Student: The target is ThiS, a sulfur carrier protein from the PVC group of bacteria.

Its sequence is: MTRKGMDEMKLTVNGEEHDHQGDGSIDALLEELGAKKEHTALMLNGTVIPSEDWNATTLKENDEIEMLVFVGGG

The starting nanobody is: EVQLVESGGGLVQPGGSLTLSCAASGFTFSIYFMAWYRQAPGKKRELVAGVFKNGGAFYMDSVKGRFTISRDNAKNSVYLQMNSLRAEDTAVYYCAARLGLNPNYDYWGQGTLVTVSS

What is the site like?

Tutor: It centers on strands bearing the target's Ala41, Met43, Met67, Leu68, Val69 and Phe70, with Glu66 and Asn14 alongside. Numbering is sequential along each chain, with no antibody scheme. Nothing here is measured: the structures and all changes in binding are computed.

Student: Is swapping the binder's Phe52 to Leu and Leu101 to Gln bad news for binding?

Tutor: Yes, predicted binding suffers. In CDR2, Phe52 covers the target's Ala41, Leu42, Met43, Val48, Glu66 and Met67, while Leu101 in CDR3 also meets Met67. Both swaps remove nonpolar surface, but the mutant has no reliable pose, and neither can be singled out.

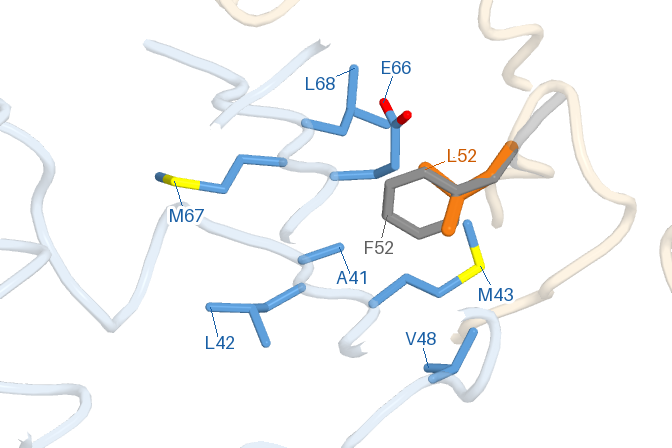
Phe52 to Leu, overlaid on the earlier pose near target Met43 and Val48, with the old side chain gray, the new orange and target residues blue. Dashes in these pictures mark polar contacts in a single prediction; only those that persist from model to model count as bonds in the text.

Student: Would Arg98 to Ser tighten or loosen the grip?

Tutor: Tighten it greatly, in the model, so this becomes the parent for further swaps. Arg98 in CDR3 lies against target Leu68 and hydrogen-bonds to the Val69 backbone, whereas serine only grazes Leu68. However, binder Gly100 now pairs backbones with Val69, and framework Tyr37 contacts target Val71 and bonds to its backbone. Removing the long side chain may let the binder settle closer.

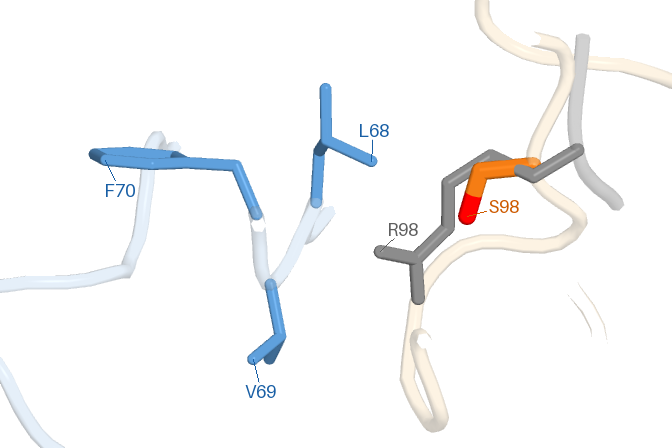
Arg98 to Ser beside target Leu68, Val69 and Phe70.

Student: Does the Leu101 to Ile mutant bind more tightly than the parent?

Tutor: No, predicted binding is much weaker. Leucine rests on target Met67, while isoleucine merely brushes Asn14 and Val69. Binder Lys44 and Pro103 also lose target Gly73 and Val69, respectively. Branching nearer the backbone seems awkward in this version of the loop.

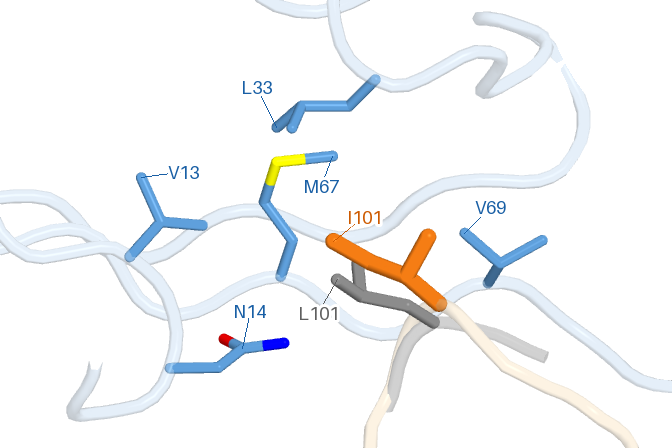
Leu101 to Ile near target Asn14, Met67 and Val69.

Student: Is Phe58 to Val with Leu101 to Ile bad news?

Tutor: Yes, computed binding suffers badly. Ile101 reaches the target's Leu33, Met67 and Val69 here, but shrinking Phe58 in CDR2 gives up target Leu68 and Phe70, leaving only Ala41. The binder's Gly100 backbone bond goes too.

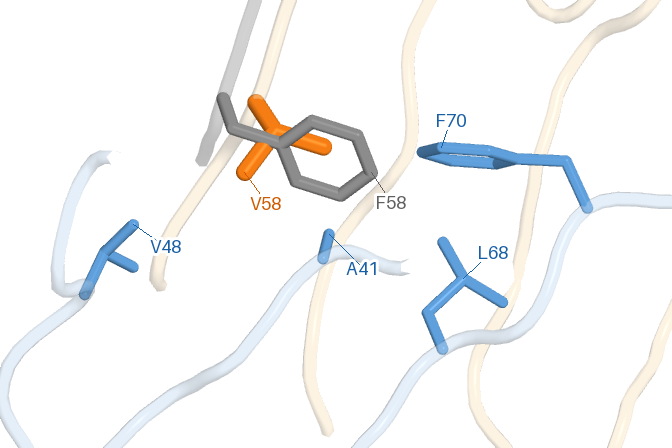
Phe58 to Val near target Ala41, Leu68 and Phe70.

Student: Would Ser98 to Gln tighten or loosen the hold?

Tutor: Loosen it, by prediction. Glutamine makes fuller contact with target Leu68, but Val69 loses its bond to binder Gly100 and its contact with Pro103. The added packing apparently cannot cover that cost.

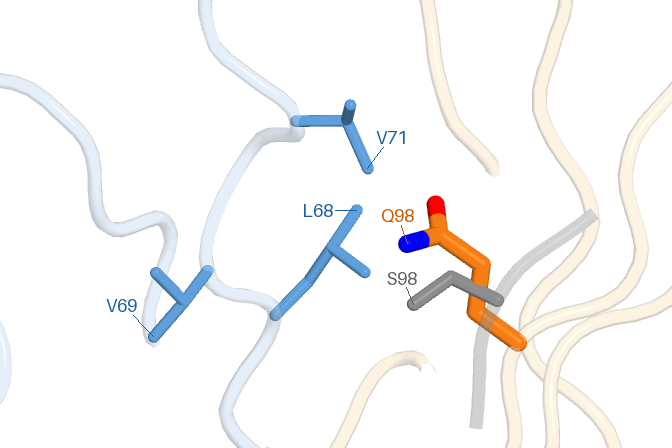
Ser98 to Gln beside target Leu68, Val69 and Val71.

Student: Does combining Phe33 to Tyr, Phe52 to Leu, Gly56 to Ala and Gly100 to Leu beat the parent?

Tutor: No, binding is expected to be far weaker. The swaps disturb Phe33 in CDR1, which touches the target's Asn14 and Glu66 through Leu68, along with the binder's broadly packed Phe52 and backbone-bonded Gly100. Without a dependable pose, the cause stays open.

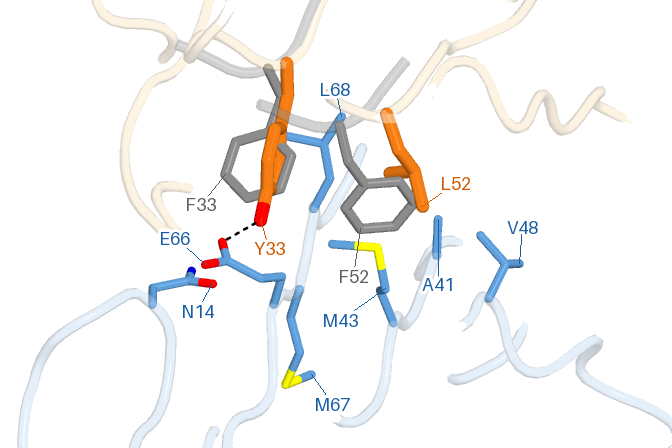
Phe33 to Tyr and Phe52 to Leu near target Met43, Glu66 and Leu68.

Student: Is Phe33 to Ile plus Leu99 to Lys bad news?

Tutor: No, good news: predicted binding rises, and this is the new parent. Ile33 keeps only target Leu68, but the backbone of Lys99 bonds to target Asn14, which leucine hardly reached. Binder Lys53 gains a backbone bond to target Glu66, and Phe52 regains target Met67. Either swap could be responsible.

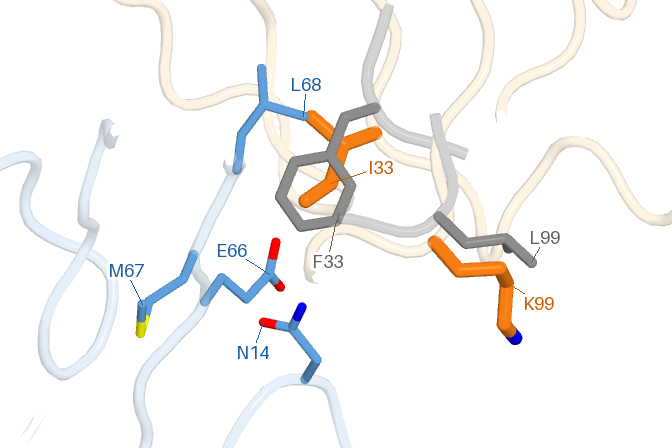
Phe33 to Ile and Leu99 to Lys near target Asn14, Glu66 and Leu68.

Student: Would Ile33 to Phe, Lys53 to Arg, Gly56 to Ala and Phe58 to Val tighten or loosen things?

Tutor: Loosen them sharply, in the model. Arg53 forms a salt bridge with target Glu66 in place of lysine's backbone bond, and Val58 falls short of target Leu68. Binder Lys99 and Gly100 also lose their backbone bonds, probably more than one charge pair can repay.

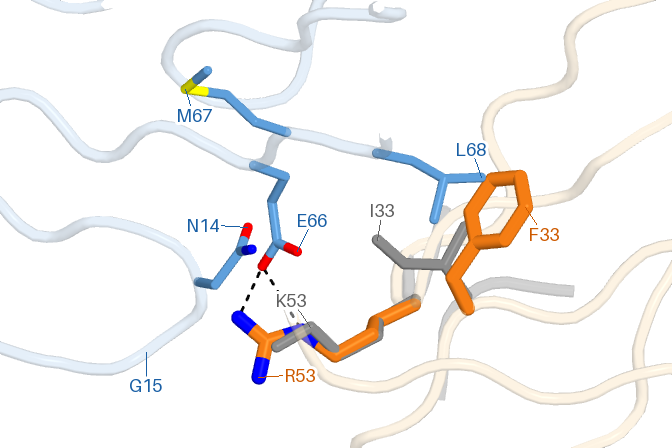
Lys53 to Arg and Ile33 to Phe near target Glu66 and Leu68.

Student: Does Ser98 to Gln give tighter binding in this parent?

Tutor: No, predicted binding is much weaker. Again glutamine settles against target Leu68, while binder Gly100 and Pro103 let go of target Val69.

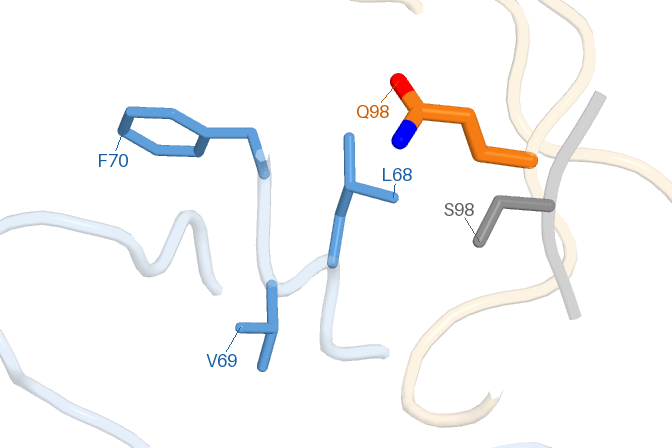
Ser98 to Gln beside target Leu68, Val69 and Phe70.

Student: Does Phe58 to Leu spell trouble?

Tutor: Yes, modelled binding drops steeply. Leucine retains the target's Ala41 and Leu68, so local contacts don't explain it. Farther away, binder Lys99 and Gly100 lose their backbone bonds, suggesting that the flat ring helps set the docking angle.

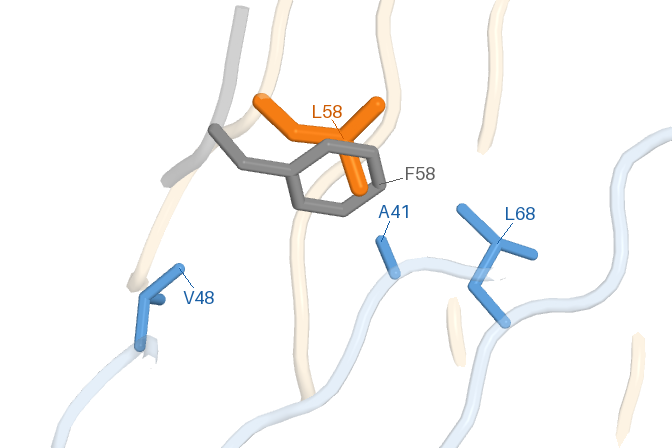
Phe58 to Leu near target Ala41, Val48 and Leu68.

Student: Would Asn54 to Ser, Ser98 to Met, Gly100 to Trp and Pro103 to Val tighten or loosen the grip?

Tutor: The predicted grip loosens greatly. Ser54 trades target Met43 for hydrogen bonds to Glu66, and Met98 leans on target Leu68. But bulky Trp100 only skims the surface, and target Val69 loses both the glycine's bond and the proline's contact.

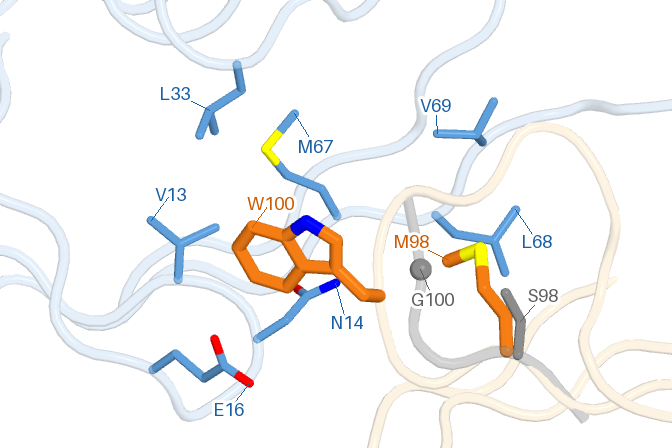
Gly100 to Trp and Ser98 to Met near target Asn14, Leu68 and Val69, with the old binder overlaid on the new pose.

Student: Does the Phe52 to Met mutant bind more tightly?

Tutor: No, computed binding is far weaker. Methionine keeps much of the ring's patch but misses the target's Val48 and Met67, and binder Tyr37 and Trp108 stop packing against target Val71. A flexible chain probably fills this broad patch less well.

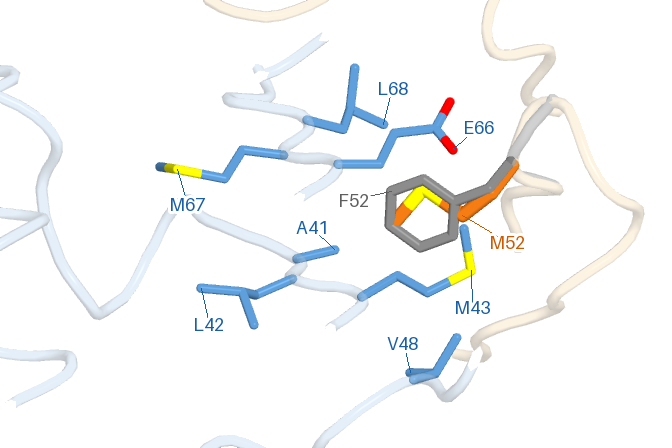
Phe52 to Met near target Met43, Val48 and Met67.

Student: Is Phe52 to Arg bad news?

Tutor: Yes, predicted binding suffers heavily, and no trustworthy pose emerges. Although target Glu66 is nearby, the ring's other neighbors are nonpolar, so burying a charge there is likely costly.

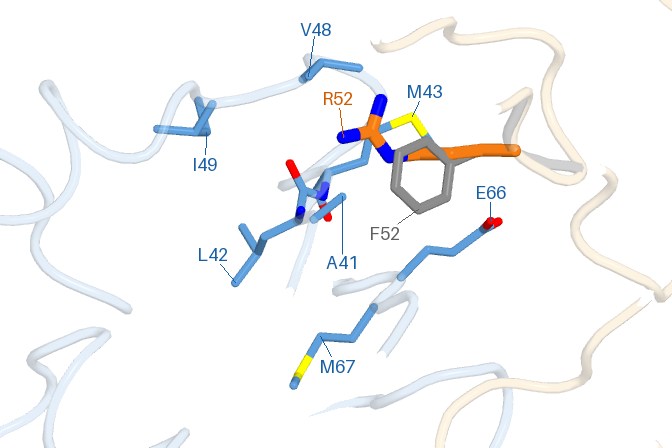
Phe52 to Arg, overlaid on the earlier pose near target Met43, Val48 and Glu66.

Student: Would Lys53 to Thr, Ser98 to Gln, Leu101 to Ile and Asn102 to Asp tighten or loosen the hold?

Tutor: Tighten it, by prediction, making this the parent. Thr53 keeps the backbone bond to target Glu66 and adds a side-chain one. Binder Gly100 loses its bond, but Gln98 now bonds to the target backbone at Met67 and Val69, plausibly compensating. Ile101 exchanges the target's Val13 and Asn14 for Leu33 and Val69, keeping Met67, and Asp102 makes no lasting contact. Gln98 and Ile101 each hurt alone, so their surroundings appear to matter.

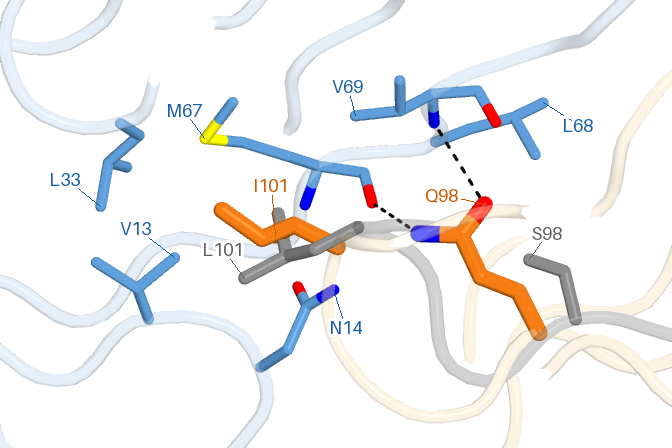
Leu101 to Ile and Ser98 to Gln near target Leu33, Met67 and Val69.

Student: Does the Ile33 to His mutant bind more tightly than that parent?

Tutor: No, modelled binding is much weaker. Isoleucine now spans the target's Glu66, Met67 and Leu68. Histidine drops Met67 and hydrogen-bonds to Glu66, while binder Thr53 loses both its bonds there. The two may compete for one partner.

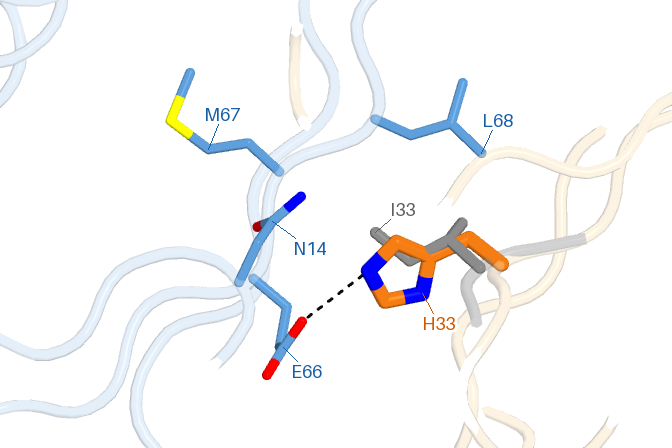
Ile33 to His near target Glu66, Met67 and Leu68.

Student: Is Ile101 to Phe bad for binding?

Tutor: Yes, predicted binding falls. The ring keeps isoleucine's partners and adds the target's Val13 and Asn14, but framework Trp108 loses target Val71. The extra bulk may nudge the binder out of position.

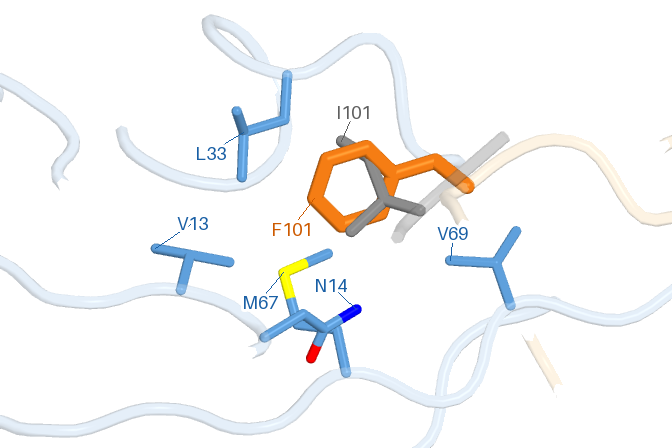
Ile101 to Phe near target Val13, Leu33 and Met67.

Student: Would Thr53 to Arg with Ala57 to Pro tighten or loosen the grip?

Tutor: Loosen it markedly, in the model. Arg53 gains a salt bridge to target Glu66 and a bond to the Asn14 backbone, yet binder Ile33 loses Glu66, and Gln98 loses its bond to target Met67. Proline, like alanine, scarcely meets target Val48, though it could strain CDR2.

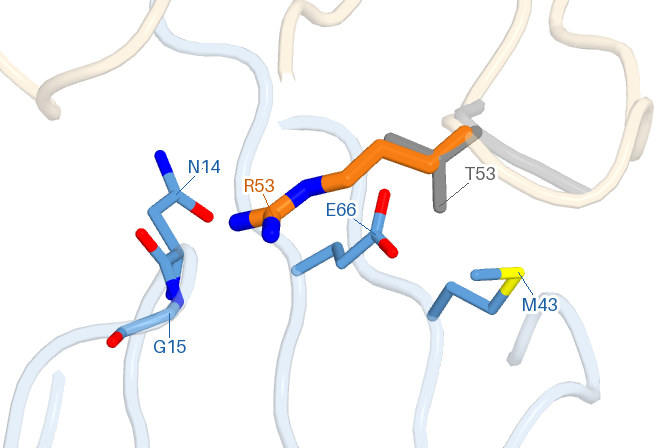
Thr53 to Arg near target Asn14 and Glu66.

Student: Does Ile33 to Phe with Ile101 to Leu bind more tightly?

Tutor: No, expected binding is far weaker. Phe33 loses the target's Glu66 and Met67, Leu101 loses target Val69, and binder Leu47 and Phe52 come off target Leu68. These original residues seem a poor fit for the remodelled interface.

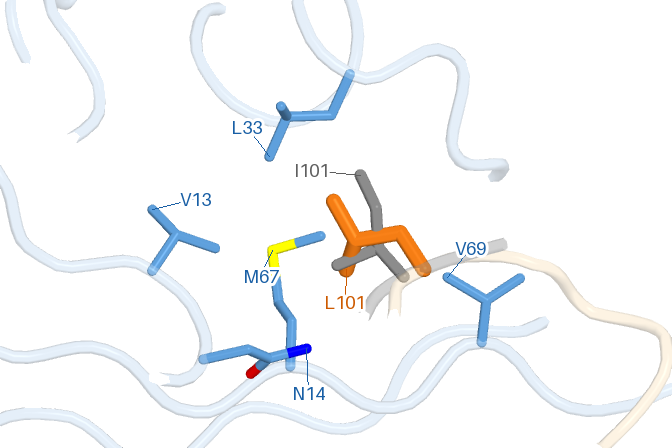
Ile101 to Leu near target Leu33, Met67 and Val69.

Student: Which design comes out best overall?

Tutor: The one carrying Phe33 to Ile, Lys53 to Thr, Arg98 to Gln, Leu99 to Lys, Leu101 to Ile and Asn102 to Asp. It has a confidently modelled interface and is predicted to bind far better than the start.

Its sequence is: EVQLVESGGGLVQPGGSLTLSCAASGFTFSIYIMAWYRQAPGKKRELVAGVFTNGGAFYMDSVKGRFTISRDNAKNSVYLQMNSLRAEDTAVYYCAAQKGIDPNYDYWGQGTLVTVSS

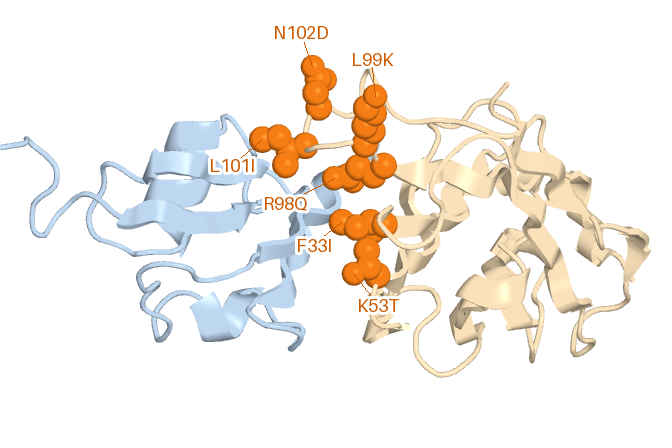
The final complex, with the target pale blue, the binder pale orange and side chains that differ from the start as orange spheres.

Student: So what does this target want from a binder?

Tutor: The predictions favor aromatic rings at binder positions 52 and 58, over the nonpolar patch around target Ala41, with framework Tyr37, Leu47, Met60 and Trp108 covering the target's Phe70 and Val71. They favor hydrogen bonding to the target's Val69 backbone, either from Gly100 when position 98 is serine, or from a suitably placed Gln98. In the best combination, compact Ile33 and Ile101 pack along that strand while small, polar Thr53 holds target Glu66. They disfavor replacing either ring, adding bulk at binder positions 33, 100 or 101, and gaining a salt bridge or extra packing at the expense of backbone hydrogen bonds.